A nanobody against Na(+)-translocating NADH-quinone reductase subunit B

Consider a methionine, with its flexible, greasy side chain, in a short helix near the start of a protein chain. That chain is our target, Na(+)-translocating NADH-quinone reductase subunit B from Gammaproteobacteria, or possibly one domain of it. Every structure and effect we discuss comes from a computer model's assessment of the interface, and none has been measured.

Here is the target: MPISLTHLKMQLKVEKVVFHSLDLSLYQVSAVVGGQELLVTDDDGKPLRDHSLHGLQKHFKAVRAESHVLRQQSAYDEMVGHNHSAADNTMEIPIAINPMV

Here is the starting nanobody, 126 residues long: EVQLVESGGGLVQAGDSLRLSCTASGRTSGINAMAWFRQAPGKEREFVSVISRYNGVTDYADSVRGRFSISADSAKNTVYLQMNSLKPEDTAVYYCAVNLSRTIINAELRKYYSHWGQGTQVTVSS

Predicted structure:
């Protein structure tokens, strides 16, 4: 279930903003609201994407989020080539909401 | 309990402007967002605009974007809808609505609004 960034900005509390690394150094984003993880889109329903993690993060300055994380598969499992469930090998790395300039 | 009273409706000609007001009273401290919906004869009630109470973020239906403007006066618990360049297809009963929950996944959906006004008629003649 998706949520637009405009509507996400209306939330009094967003539990977590989750950045996903995609192929070719592309990022997309989801948010946990009321315990539910929702893909974040623009007003046309297209997923928000950027090649810059910082570039994507800046859109969330007006979003009252408790944390930002980068979610990715473990590098160890990727090197070994296991066909595990993605959830079993997923890591969340905390990232600063207000990164240093 | 929250009560909503709309005002400002009327009969105007195409191209005219009109400003609607909605004042909330009662237990207003829980209001998260205030919105305008409209219902034309023979159609379903449709989203027009919304404003978030705590940070003033707004959204609009595509059919009114650039012509209508929503604003709020928090001291008066009042939301306004400035309607410019009115068209006959804007003819409808306009309803004020409030969200009293902290979660709005899609602000265009009626289910996120718990309290509604009785509506004010806007009629745009050609």
């Amino acid at each position: 279930m998706p949520i637009s960034l405009t509507h996400l900005k209306m939330q009094l509390k967003v539990e977590k903003v989750v950045f996903h690394s995609l192929d070719l150094s592309l990022y997309q984003v989801s948010a946990v609201v009321g315990g539910q993880e929702l893909l974040v889109t623009d007003d046309d329903g297209k997923p928000l994407r950027d090649h810059s993690l910082h570039g994507l993060q800046k859109h969330f300055k007006a979003v009252r989020a408790e944390s930002h994380v980068l979610r990715q598969q473990s590098a160890y499992d990727e090197m070994v080539g296991h066909n595990h469930s993605a959830a079993d090998n997923t890591m969340e790395i905390p990232i600063a909401i207000n990164p240093m300039v | 309990e929250v009560q909503l009273v709309e005002s400002g409706g009327g009969l105007v000609q195409a191209g005219d402007s009109l400003r609607l007001s909605c004042t909330a009273s009662g237990r207003t401290s829980g209001i998260n967002a205030m919105a305008w919906f409209r219902q034309a004869p023979g159609k379903e009630r449709e989203f027009v605009s919304v404003i978030s109470r705590y940070n003033g973020v707004t959204d609009y239906a595509d059919s009114v974007r650039g012509r209508f403007s929503i604003s709020a006066d928090s001291a008066k618990n009042t939301v306004y809808l400035q309607m410019n360049s009115l068209k006959p297809e804007d003819t409808a009963v306009y309803y004020c609505a409030v969200n009293l929950s902290r979660t709005i996944i899609n602000a265009e959906l009626r289910k996120y609004y718990s309290h509604w006004g009785q509506g004010t008629q806007v009629t745009v003649s050609s």

We number each chain sequentially, without an antibody numbering scheme. Our methionine is target M10, in a helix with T6, H7 and K9. Target Q11, L12 and R64 lie in loops, and V33 and L38 in strands. The nanobody meets them with its CDR2 and CDR3 loops. Each round makes substitutions in the best binder so far, which we call the template, and is judged against it.

In round one the binder is modified by N32Y, and its predicted affinity falls. This CDR1 asparagine only grazes target M10 and L12. With tyrosine, the model finds no convincing arrangement of the complex, so we have no new contacts to read. Perhaps the ring is too bulky for this edge of the site.

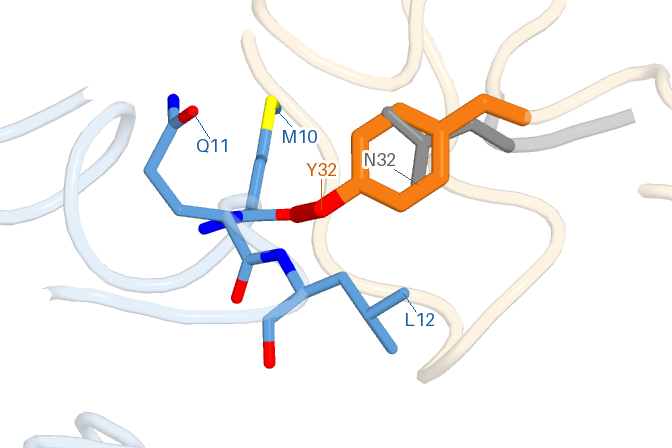
N32Y is shown with target M10, Q11 and L12, the old side chain in gray, the new one in orange and the target's residues in blue. These views use one predicted model apiece and draw its polar contacts as dashes; a bond that most other predictions lack is treated as absent in the text.

Round two brings Y54S and D59N, both in CDR2, and the predicted effect on binding is unfavorable. Binder Y54 rests against target L12 and R64, while binder D59 lies against target T6 and hydrogen-bonds to H7. The variant cannot be placed reliably. Serine gives up a broad ring, and asparagine gives up a charge that may strengthen the hydrogen bond, so either could be responsible.

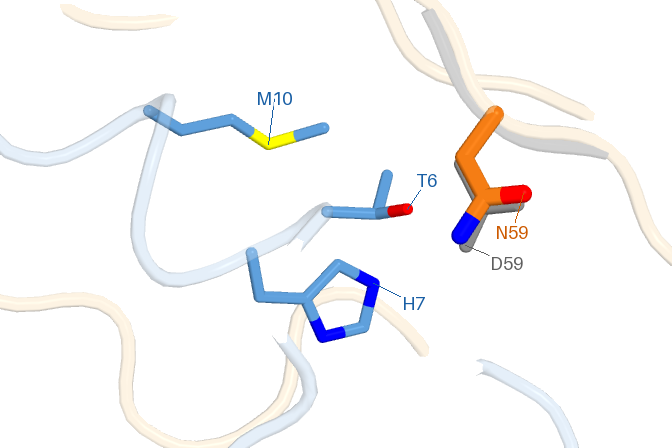
D59N is shown near target T6, H7 and M10, with the variant laid onto the earlier design's pose.

Round three is S52R with E108P, and modelled binding deteriorates. The small CDR2 serine sits against target M10, and the CDR3 glutamate just brushes target H7. Again the complex is uncertain. Arginine might crowd the methionine, or proline might distort the loop's backbone.

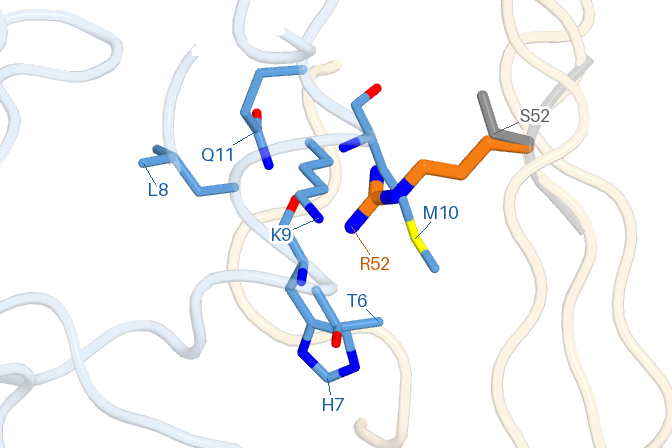
S52R is shown beside target residues T6 through Q11, with the variant laid onto the earlier design's pose.

For round four, I105Q and N106L in CDR3, we compute weaker binding. Binder I105 makes hydrophobic contact with target M1 and L38, whereas N106 hardly reaches target H7. No dependable binding mode emerges. A polar glutamine seems a poor partner for those greasy residues, although the new leucine may share the blame.

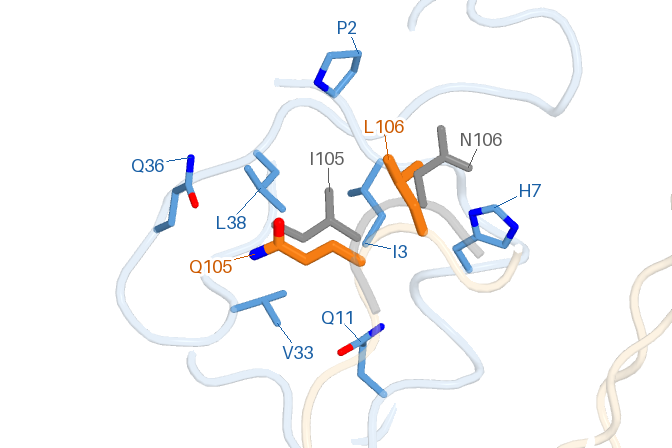
I105Q and N106L are shown with target residues including I3, H7, V33 and L38.

Round five changes the binder through E108R, and its predicted affinity rises. The arginine only skims target H7, just as the glutamate does, so the contacts do not explain the gain. Reversing the charge may suit the wider electrostatic surroundings, but that is a guess. E108R enters the template.

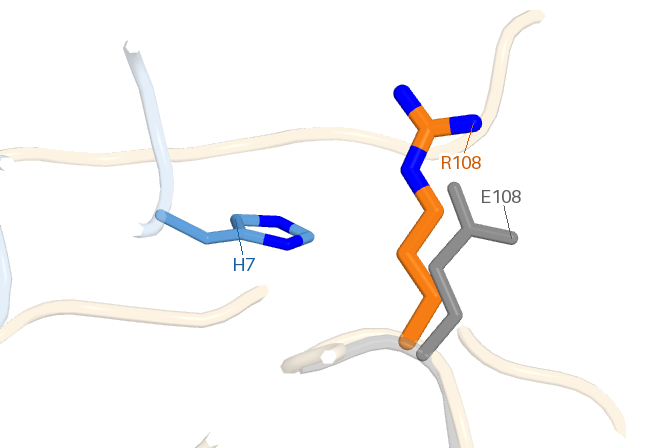
E108R is shown with target H7.

In round six, the predicted effect of A107R is strongly unfavorable. This CDR3 alanine nestles against target H7 and hydrogen-bonds to it through its own backbone. With arginine, the model loses track of how the proteins meet. Since this is a lone substitution, we can infer that a long, charged side chain is unwelcome so close to the helix.

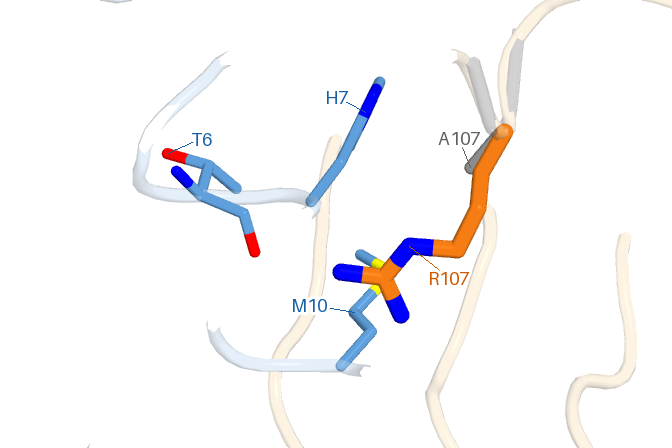
A107R is shown near target T6, H7 and M10, with the variant laid onto the earlier design's pose.

Round seven pairs S101E with A107V, and modelled binding worsens. Binder S101, in CDR3, has no lasting contact with the target, while A107 is the alanine against target H7. The variant has no trustworthy structure with the target, and we cannot separate the added negative charge from the added branching.

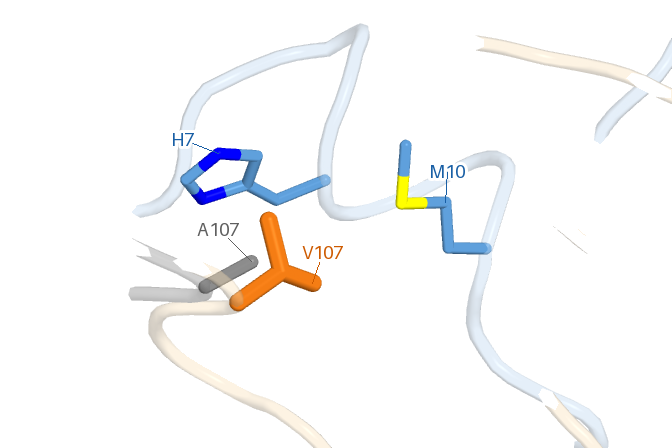
A107V is shown with target H7 and M10.

For V57K and A107Y, in round eight, the computation gives much weaker binding. Binder V57, in CDR2, lies against target K9 and M10, so lysine would put a positive charge beside another. Tyrosine would put a large ring where alanine meets target H7. Both are plausible problems, but with the complex unresolved they remain inferences.

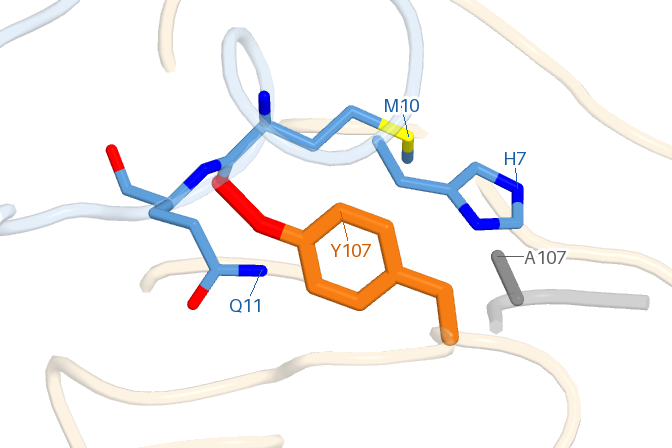
A107Y is shown with target H7, M10 and Q11.

With round nine come N55T and I104L, and predicted affinity increases. In CDR2, binder N55 hydrogen-bonds to the backbone of target K9, whereas the threonine here lies against target M10 and R64. In CDR3, leucine keeps the backbone hydrogen bond that isoleucine makes to target Q11, and binder A107 now reaches target M10 too. Closer packing around the methionine may be the benefit, though neither substitution can claim it alone. Both are carried forward.

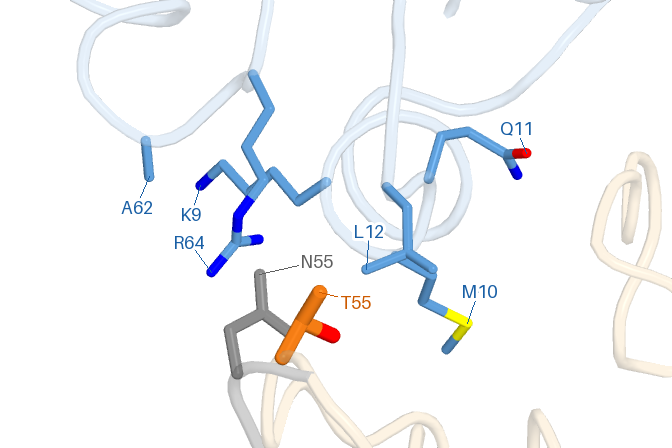
N55T is shown with target K9 through L12, A62 and R64.

Round ten introduces D59G and L104R, with a sharply unfavorable effect on predicted binding. Glycine removes the side chain that meets target T6 and H7. Arginine could in principle keep the backbone bond to target Q11, but it brings length and charge to a hydrophobic stretch of CDR3. The model settles on no clear complex, leaving both under suspicion.

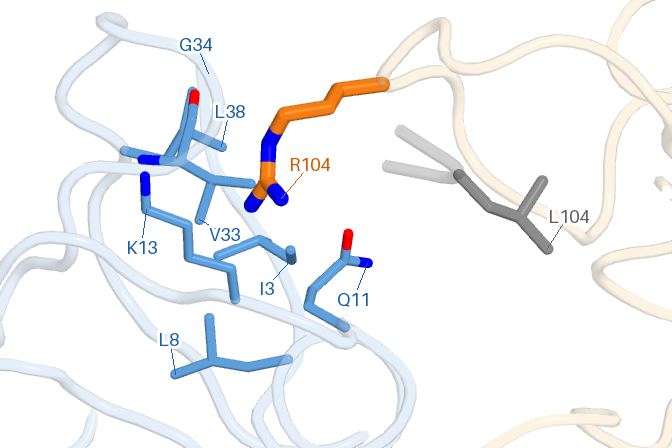
L104R is shown with target residues including I3, Q11, V33 and L38, with the variant laid onto the earlier design's pose.

Round eleven is A107V with Y112T, and modelled binding improves greatly. Valine stays against target H7 and M10, though the alanine's backbone hydrogen bond disappears. Position 112, in CDR3, has no steady target contact either way. Elsewhere, binder S52 gains a hydrogen bond to the backbone of target M10, and binder Y54 now touches target Q11 and bonds through its backbone to R64. Binder D59 is no longer close to the like charge of target D43, and binder I105 lets go of target M1.

The nanobody appears to settle into a better seat. The same valine is part of a losing pair in round seven, with a different partner and template, so we credit the combination. Both substitutions join the template.

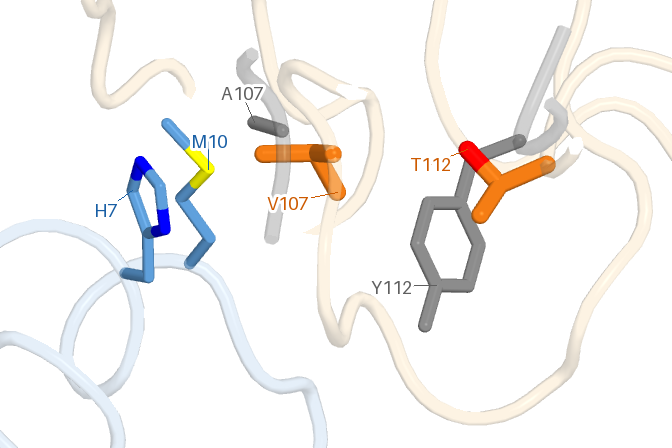
A107V and Y112T are shown in close-up, with target H7 and M10 drawn.

In round twelve we compute far weaker binding for V50L with S101R. Binder V50, in CDR2, now scarcely touches target M10, and the longer leucine presses against it. Position 101 stays out of contact. Binder T55 gains a hydrogen bond to the M10 backbone, but S52 loses its own, and Y54 loses its contact with target Q11 and its bond to R64. Extra packing at one point seems to cost the fit of the surrounding loop.

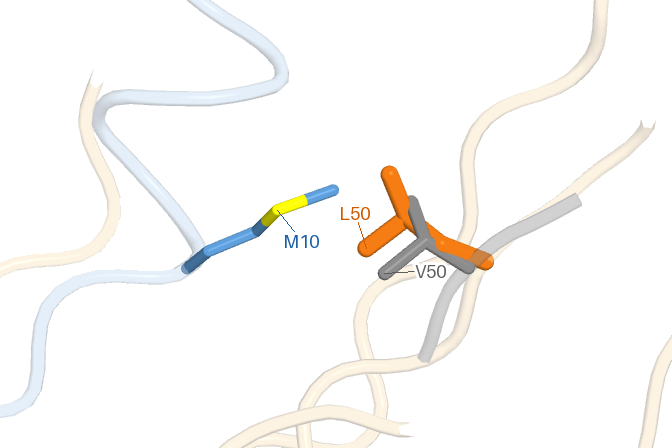
V50L is shown with target M10.

Round thirteen modifies the binder by S101R and R110A, and predicted affinity holds about steady. Neither CDR3 position keeps up a contact with the target, before or after. Arginine at 101 looks tolerable, at least in this pairing, which points toward V50L as the trouble in the previous round. The template is unchanged.

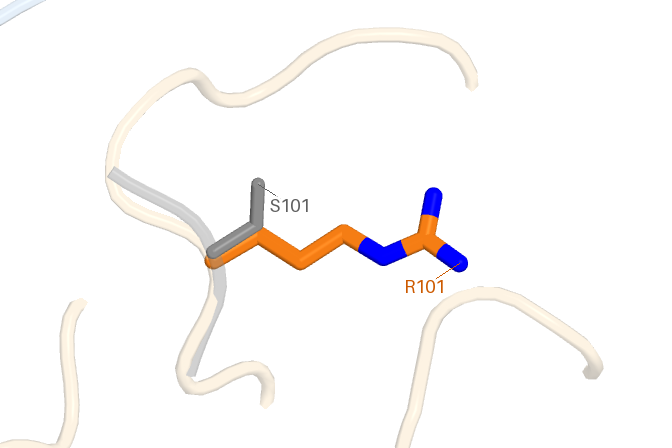
S101R is shown with no target residue close enough to be drawn.

For round fourteen, T55Y and V57Y, the predicted effect is severely unfavorable. In the template, binder T55 lies against target M10 and R64 and also hydrogen-bonds to the K9 backbone, while binder V57 covers target K9 and M10. The variant yields no credible complex. Two aromatic rings are probably more than this close-fitting part of CDR2 can hold.

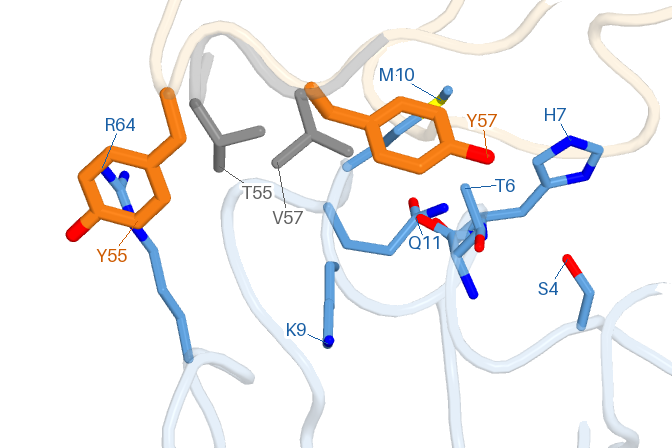
T55Y and V57Y are shown with target residues including K9, M10 and R64, with the variant laid onto the earlier design's pose.

Round fifteen combines V50L with N99S, and modelled binding deteriorates sharply. Position 99, in CDR3, remains out of steady contact. Leucine again presses on target M10, binder S52 again loses its hydrogen bond, and Y54 again gives up its contact with target Q11 and its bond to R64. Seeing the same losses with a different partner suggests that the leucine displaces the methionine or the loop around it.

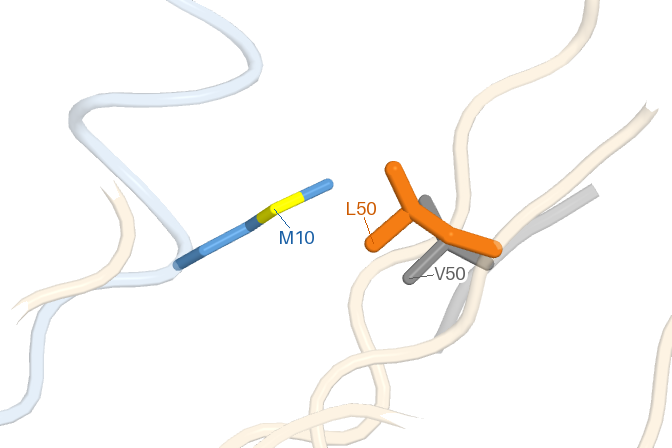
V50L is shown with target M10.

For Y54R and T55G, in round sixteen, computed binding is much weaker. The arginine hydrogen-bonds to the backbones of target K9 and A62 and lies against L12 and R64, but that places its positive charge beside R64's. The tyrosine's contact with target Q11 and backbone bond to R64 are gone. Glycine keeps none of the threonine's contacts, and binder S52 loses its bond to target M10. The new hydrogen bonds apparently cannot repay the repulsion and lost packing.

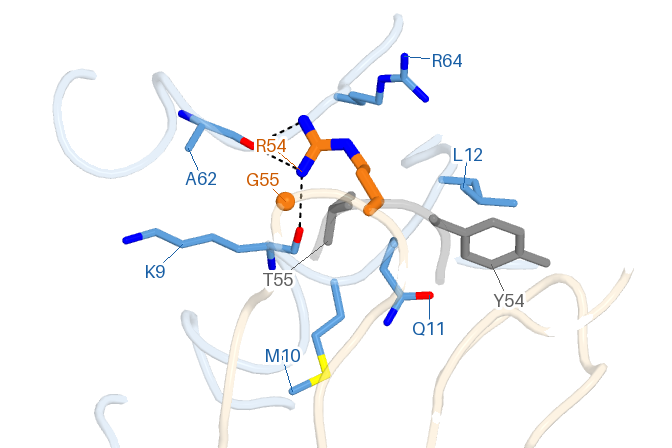
Y54R and T55G are shown with target K9 through L12, A62 and R64.

The best design is therefore the template from round eleven, carrying N55T, I104L, A107V, E108R and Y112T. Its interface is modelled with confidence, and it is predicted to bind far better than the starting nanobody.

Here is its sequence: EVQLVESGGGLVQAGDSLRLSCTASGRTSGINAMAWFRQAPGKEREFVSVISRYTGVTDYADSVRGRFSISADSAKNTVYLQMNSLKPEDTAVYYCAVNLSRTLINVRLRKTYSHWGQGTQVTVSS

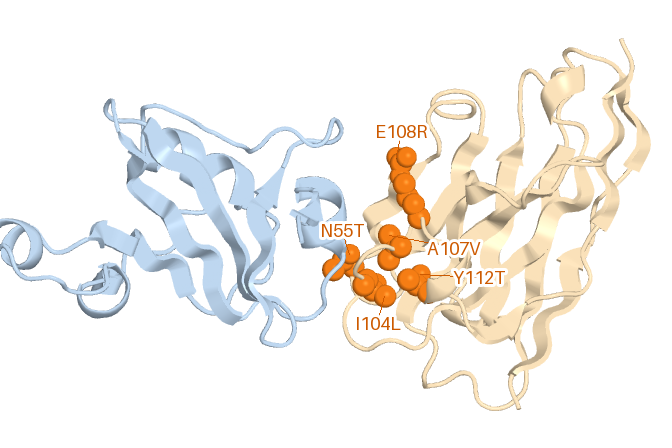
The whole final complex is shown with the target in pale blue, the binder in pale orange and the side chains that differ from the start as orange spheres.

So what does this target want? The predictions favor surrounding M10 with modest, uncharged side chains, as binder S52, T55, V57, L104 and V107 do. The serine and threonine also hydrogen-bond to the target backbone at M10 and K9, and the leucine's backbone bonds to Q11. Around that center, the favored design has an aromatic ring at binder 54 against target Q11 and L12, an aspartate at 59 for target T6 and H7, a threonine at 103 against target V33, and a hydrophobic residue at 105 against target L38. Arginine is preferred to glutamate at binder 108, for reasons the contacts leave open.

The predictions disfavor tyrosine at binder 32 and arginine at 107. With less certainty, since the evidence comes from paired substitutions, they also warn against leucine at 50, bulky residues at 52, 55, 57 and 107, positive charge beside target K9 or R64, and giving up Y54 or D59. Above all, they favor a snug fit around the methionine that leaves the neighboring hydrogen bonds intact.